# Mutating a nanobody against a prevent-host-death antitoxin

The target is a type II toxin-antitoxin system prevent-host-death family antitoxin from Mycobacteriaceae.

Target sequence: MHISVTTIGIGQLRSDTRCYLDRAESGEVFEVLRRGKPVARLRKVDHSQHVHGNKVSLADLRACAGRLLGRVAAGETITIEHHGRPVAALQPWALPERVEPSRIQAGYGHTAVS

Starting nanobody, numbered sequentially along the chain: QVQLQESGGGLVQPGGSLRLSCAASGSLSSMSVVGWYRQAPGKQRELVAAINSNGITFYADSVKGRFTISRDNAKNTVYLQMNSLKPEDTAVYYCTAYDALTNRGYWGQGTQVTVSS

Folding the sequences together gives this model.
Amino acid sequence: MHISVTTIGIGQLRSDTRCYLDRAESGEVFEVLRRGKPVARLRKVDHSQHVHGNKVSLADLRACAGRLLGRVAAGETITIEHHGRPVAALQPWALPERVEPSRIQAGYGHTAVS
Amino acid sequence: QVQLQESGGGLVQPGGSLRLSCAASGSLSSMSVVGWYRQAPGKQRELVAAINSNGITFYADSVKGRFTISRDNAKNTVYLQMNSLKPEDTAVYYCTAYDALTNRGYWGQGTQVTVSS
């Protein structure tokens, strides 16, 4: 199976916010570009990580996408809520900080990523 | 699960060229992003080049026009062609791959590139 990650711009995210949030909640993953550079990934909520994080409403995202993407590019993960329910998350485009356990084979200790 | 192994690093004179290769033990075609990071001593790790599953490329401004990323899914390999190398390109270069479905990132052990006369 070939995995395809959809690329969108900040303008698309602002103008069709609800549509992209619904698709992310259903399992689609988006890479968000700002000025041609990937800055964020939009995906469904990972409840093990996002339950206690920064939360914004759908309306906040639509109104303040640029500022929110700036915070995400700086390392924040932001949970997006609709009617108080988490529906999606914006995470940094850089790889997750977690090291995949199967990669530790040459005696490397802890390699931080991001 | 994917394991990544870099090759092609070494010592090169300023203005020279190197081609880094990254062989993967699993399918790279299933990865949403593959790319290269580098880290020089005392500096933060920076993204050098990346290519997503749709073929969209990213290059750091410092390497634009000199470095080219490509992937060969048939050989399960990603390449970084580095031309017109400068001393400031000296760093450990890491191959990276990201699987957006599992939210897992994979990194190689790194390969040293040294640009020095």

All structures and binding outcomes here come from computation, and none has been measured.

## Asp99Ser

What happens when the binder's CDR3 takes the mutation Asp99Ser?

Predicted binding is stronger, and this design becomes the baseline. The pose shifts, but neither residue keeps a steady contact with the target, so the contacts leave the gain unexplained.

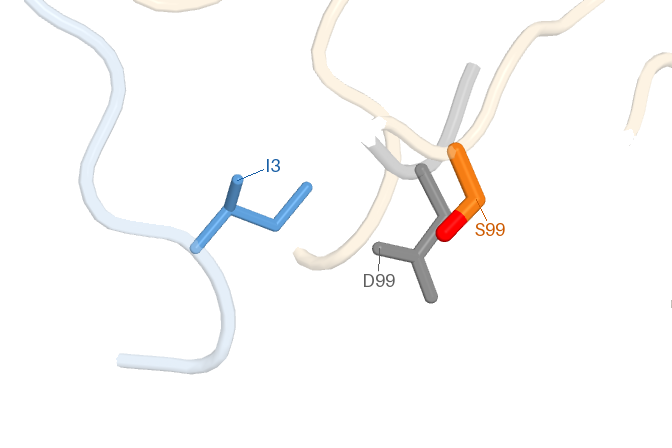
Asp99Ser near target Ile3, with the old side chain gray, the new one orange and the target's residues blue. Only one of the repeated predictions is pictured each time, with dashes for its possible hydrogen bonds; only those that persist from model to model count as bonds in the text.

## Asn52Gly

How does Asn52Gly, in CDR2, compare?

It is predicted to bind more weakly and is dropped. Asn52 hydrogen bonds to target Glu31, while the glycine design cannot be placed reliably. Losing the amide that pairs with this acid is a plausible cause.

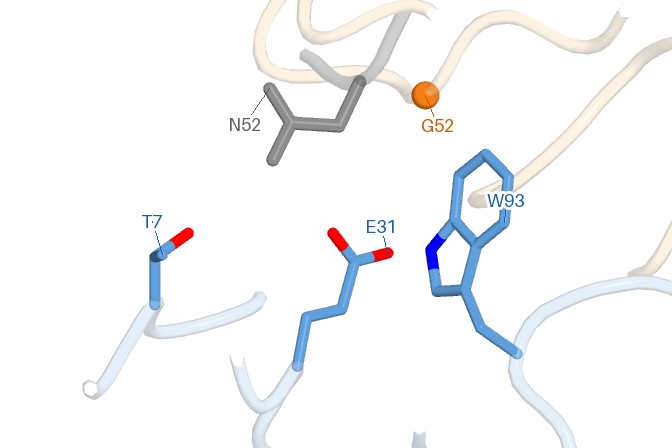
Asn52Gly with target Thr7, Glu31 and Trp93.

## Leu101Ala

What does Leu101Ala do in CDR3?

The design comes out ahead in the prediction, so Ala101 joins Ser99 in the baseline. Both leucine and alanine rest against target Ile3. The pose shifts, perhaps because the smaller side chain lets the loop settle more comfortably.

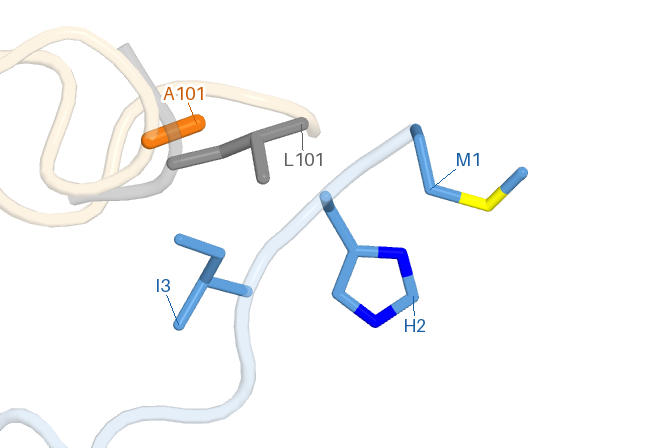
Leu101Ala with target Met1, His2 and Ile3.

## Gly105Val

Does Gly105Val, in CDR3, change the prediction?

Predicted binding is about the same, and the baseline keeps Gly105. Glycine grazes target Pro96. In a shifted pose, valine forms a hydrogen bond between its backbone and that of target Gly107, and binder Arg45 meets target Val99, with no clear net benefit.

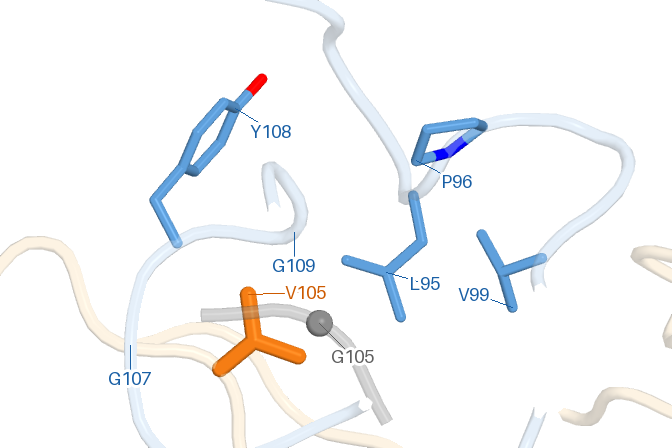
Gly105Val with target Leu95, Pro96, Val99 and Gly107.

## Tyr98Glu

How does an acid fare in CDR3, with Tyr98Glu?

This design is far less likely to bind, by the model, and is set aside. Tyr98 lies against target Arg41 and Leu95 and hydrogen bonds to target Arg43. Glutamate might seem to suit those arginines, yet no dependable pose emerges, suggesting that charge cannot replace the ring's packing.

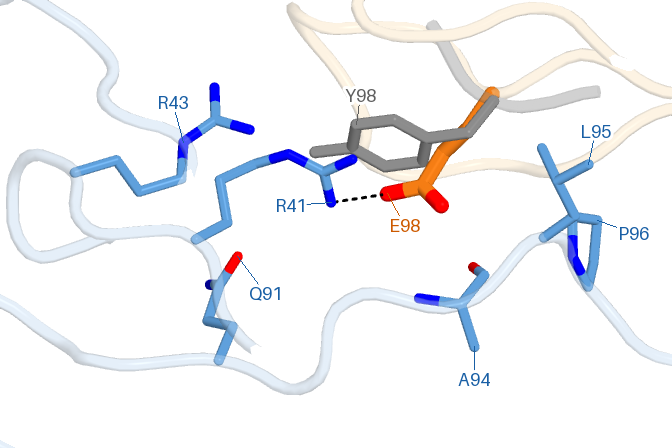
Tyr98Glu with target Arg41, Arg43, Gln91 and Leu95.

## Asn52Val and Ala101Ser

What comes of pairing Asn52Val in CDR2 with Ala101Ser in CDR3?

Predicted binding is much weaker, and neither mutation stays. In the baseline, Asn52 bonds to target Glu31 and Ala101 touches target Ile3, whereas the new design's placement is uncertain. Valine, like glycine, lacks the amide, but either mutation could be responsible.

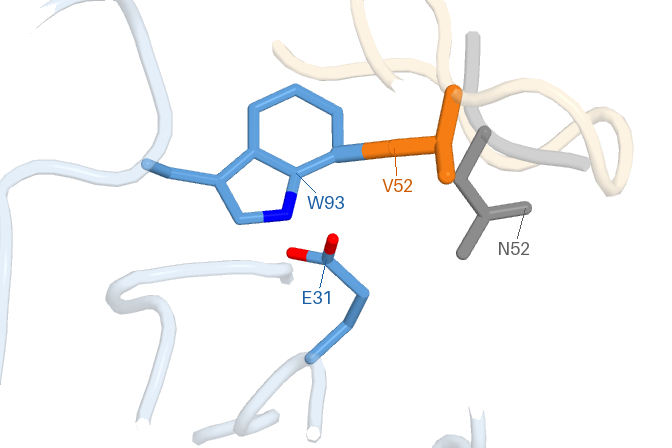
Asn52Val with target Glu31 and Trp93.

## Ser32Gly

What is the effect of Ser32Gly in CDR1?

The design is a far poorer predicted binder, so Ser32 remains. Serine only brushes target Val5 and Glu31, yet with glycine the model finds no convincing pose. Such light contacts do not explain the loss; serine may help shape the loop.

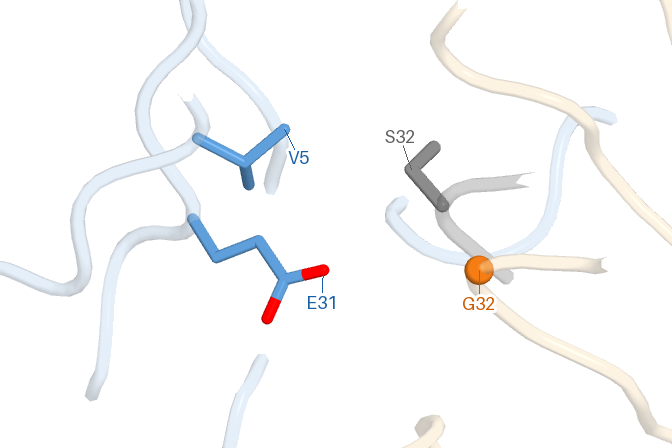
Ser32Gly with target Val5 and Glu31.

## Tyr98Arg

How does a positive charge fare in CDR3, with Tyr98Arg?

It falls far behind in the prediction and is discarded. Tyrosine's contacts with target Arg41, Arg43 and Leu95 give way to an unresolved pose. Removing the ring and placing a positive charge beside two arginines probably both hurt.

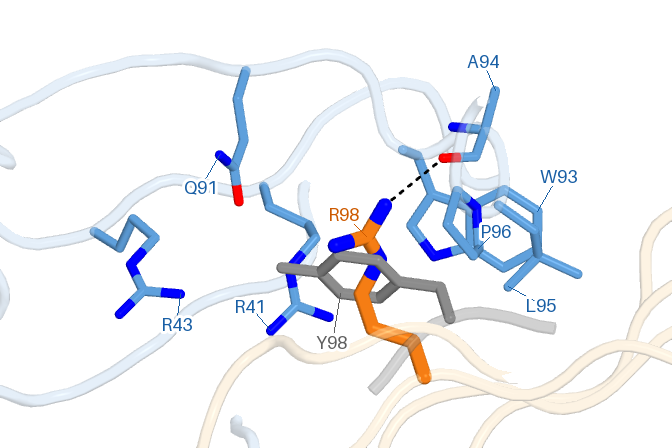
Tyr98Arg with target Arg41, Arg43, Trp93 and Leu95.

## Ser99Asp and Ala100Val

What happens when CDR3 takes Ser99Asp and Ala100Val together?

The design is predicted to bind more tightly, and both mutations enter the baseline. Position 99 regains its original aspartate, still without a lasting contact. Val100 keeps alanine's backbone hydrogen bond to target Arg43 and adds packing against target Ile3, Val5 and Val29, while binder Ala101 leaves Ile3 as the pose shifts. Covering this hydrophobic patch could explain the gain, though this design does not separate the two mutations.

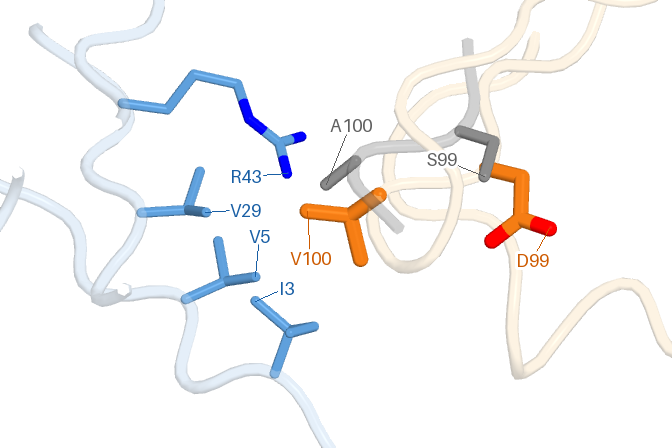
Ala100Val and Ser99Asp with target Ile3, Val5, Val29 and Arg43.

## Tyr98Phe

What does removing a CDR3 hydroxyl do, in Tyr98Phe?

Predicted binding is weaker, so tyrosine stays. Phenylalanine still lies against target Arg41 and Leu95 but cannot hydrogen bond to target Arg43 and Gln91. In the shifted pose, binder Asn103 also loses bonds to target Gln49 and Gln91, although binder Ala101 regains target Ile3. The ring appears to do only part of tyrosine's job.

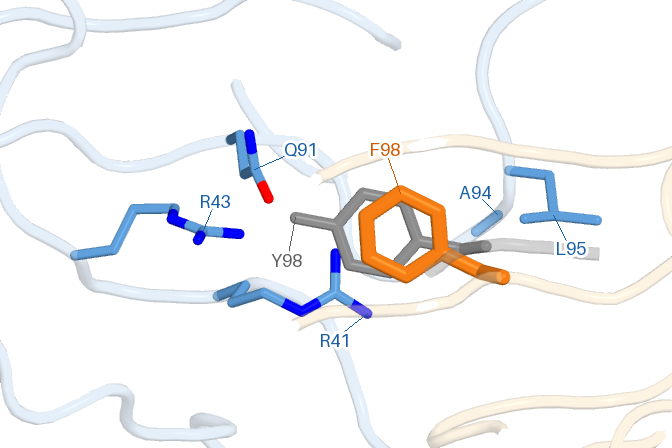
Tyr98Phe with target Arg41, Arg43, Gln91 and Leu95.

## Tyr98Arg alongside Asp99 and Val100

How does Tyr98Arg fare on the present baseline?

It is predicted to bind far more weakly and is dropped. Tyrosine packs against target Arg41 and Leu95 and bonds to target Arg43 and Gln91, while arginine again yields no trustworthy pose. The added packing by Val100 apparently cannot compensate.

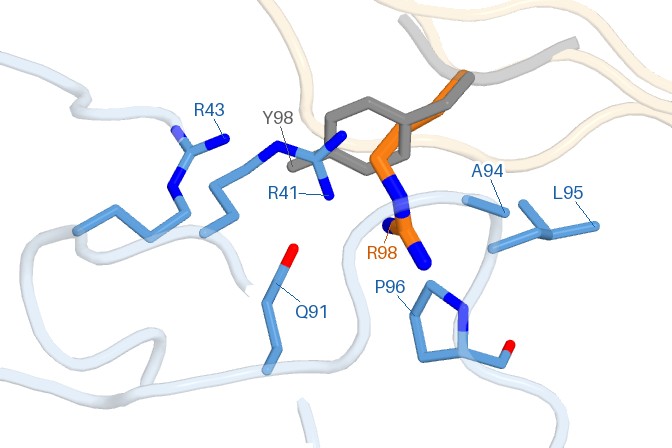
Tyr98Arg laid onto the earlier design's pose, with target Arg41, Arg43, Gln91 and Leu95.

## Ser32Thr and Ala97Tyr

What follows from Ser32Thr in CDR1 with Ala97Tyr in CDR3?

The pair comes out behind in the prediction and is not kept. Ser32 lightly touches target Glu31 and Arg41, and Ala97 grazes target Leu95, but neither larger replacement holds a contact. As the pose shifts, binder Met31 replaces Val100 on target Val5, and binder Asn103 loses its bond to target Gln91. The cost may be indirect and cannot be assigned to either mutation.

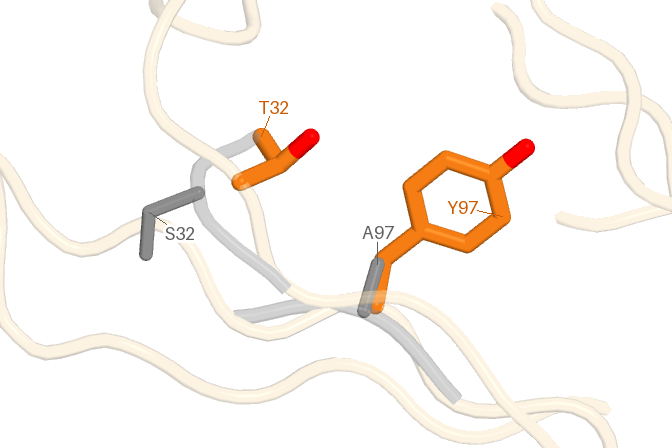
Ser32Thr and Ala97Tyr, with the old binder laid onto the new pose and no target residue close enough to draw.

## Val100Ala

What does Val100Ala do in CDR3 with Asp99 left in place?

It makes a poorer predicted binder, and valine is retained. The backbone bond to target Arg43 survives, but this position's packing against target Ile3, Val5 and Val29 disappears. Binder Ala101 returns to Ile3 in the shifted pose, and binder Asn103 loses its bonds to target Gln49 and Gln91. This single mutation isolates a benefit of valine, probably from hydrophobic packing.

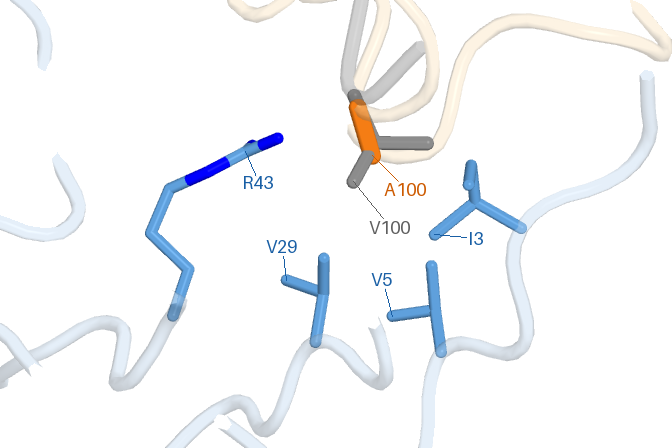
Val100Ala with target Ile3, Val5, Val29 and Arg43.

## Tyr98Val and Tyr106Ser

How do Tyr98Val and Tyr106Ser, both in CDR3, fare together?

By the model, the design is much less likely to bind, and the baseline stands. No reliable pose is found. Tyr98 engages target Arg41, Arg43, Gln91 and Leu95, whereas Tyr106 only skims Leu95. Position 98 is thus the likelier cause, though the effects are not separated.

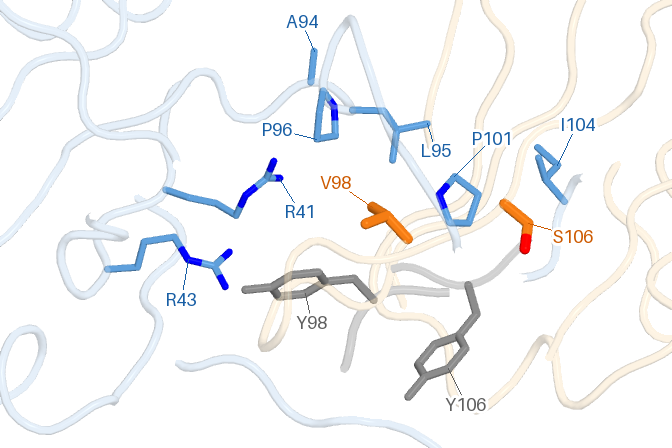
Tyr98Val and Tyr106Ser with target Arg41, Arg43, Leu95 and Pro96.

## Val34Ser

What is the effect of Val34Ser in CDR1?

Predicted binding is much stronger, making this the new baseline. Valine has no steady contact, and serine only just reaches target Trp93, but the pose shifts. Binder Asn52 gains a hydrogen bond to target Thr7, and binder Val33 leaves Trp93. In the framework, Tyr37 moves from target Leu95 to Ala94, and Leu47 trades target Ala94 for Lys37. The gain probably comes from this resettling more than from serine's own contact.

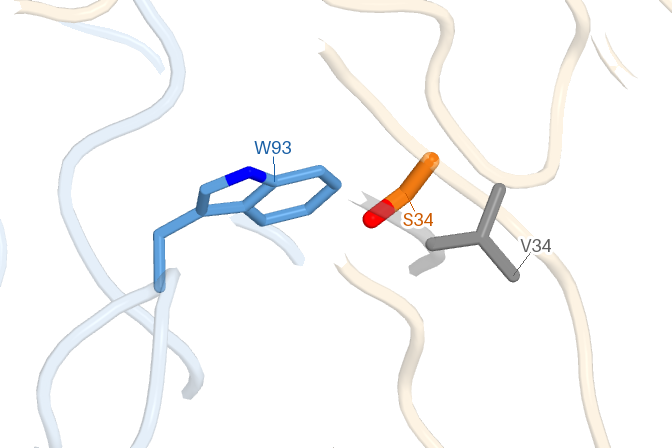
Val34Ser with target Trp93.

## Arg104Tyr

What happens when Arg104Tyr removes a charge from CDR3?

The design lands far behind in the prediction, so Arg104 stays. Arginine packs against target Arg98 despite their like charges. Tyrosine keeps that packing, hydrogen bonds to Arg98 and reaches target Glu100, which looks favorable locally. The pose shifts, however: binder Val33 and Tyr37 gain packing, while binder Leu47, Asn52 and Ser53 lose contacts with target Lys37, Thr7 and Val5, respectively. Those distant losses may outweigh the gains.

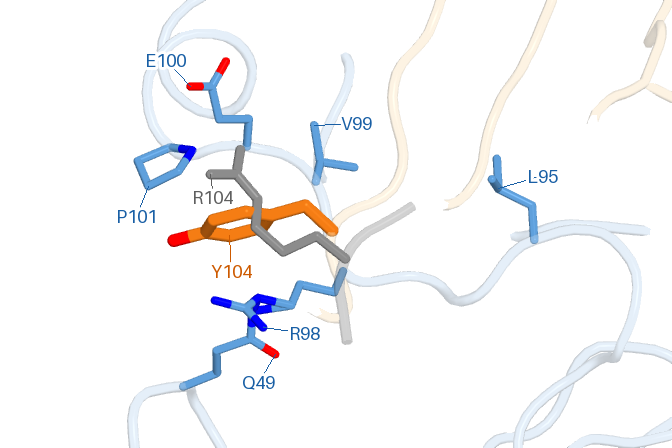
Arg104Tyr with target Gln49, Leu95, Arg98 and Glu100.

## Asn54Ser and Gly105Met

How does Asn54Ser in CDR2 combine with Gly105Met in CDR3?

The design is predicted to bind much more weakly, and neither mutation is kept. Asn54 hydrogen bonds to the backbone and side chain of target Thr7, while serine merely brushes target Val5. Methionine packs against target Leu95, which glycine only grazes, and the nanobody adopts a different pose. Either the lost bonds or the added bulk could be responsible.

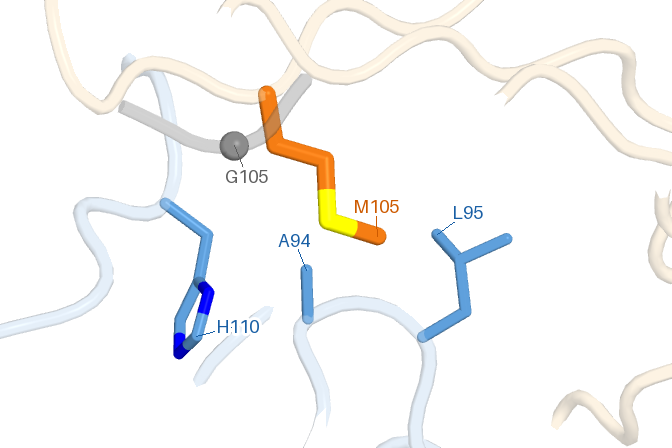
Gly105Met with target Ala94, Leu95 and His110.

## Val34Ser, Ala100Val and Leu101Ala together

The best design differs from the start by these three mutations and is a far better predicted binder.

Final sequence: QVQLQESGGGLVQPGGSLRLSCAASGSLSSMSVSGWYRQAPGKQRELVAAINSNGITFYADSVKGRFTISRDNAKNTVYLQMNSLKPEDTAVYYCTAYDVATNRGYWGQGTQVTVSS

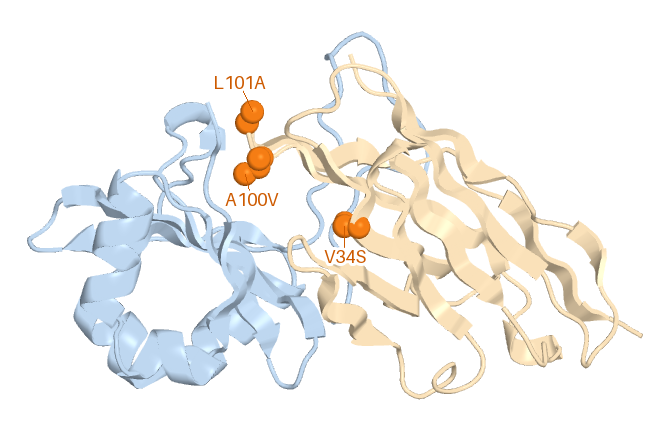
The whole final complex, with the target pale blue, the binder pale orange and side chains that differ from the start as orange spheres.

In CDR3, the predictions favor tyrosine at 98, with its ring against target Arg41 and Leu95 and its hydroxyl bonding to target Arg43 and Gln91. They also favor hydrophobic valine at 100, over target Ile3 and Val29, beside a small alanine at 101.

In CDR2, the favored design keeps hydrogen-bonding side chains, Asn52, Ser53 and Asn54, facing target Thr7 and Glu31. Binder Leu47 and Phe58 cover target Lys37 and Pro38, and binder Trp107 meets target Ala94 and Glu97, though these binder positions are untested. In CDR1, the predictions favor serine at 32 and 34 despite little direct contact.

They disfavor charge or a missing hydroxyl at 98, glycine at 32 or 52, and tyrosine at 104, where an attractive local contact comes with losses elsewhere in the interface.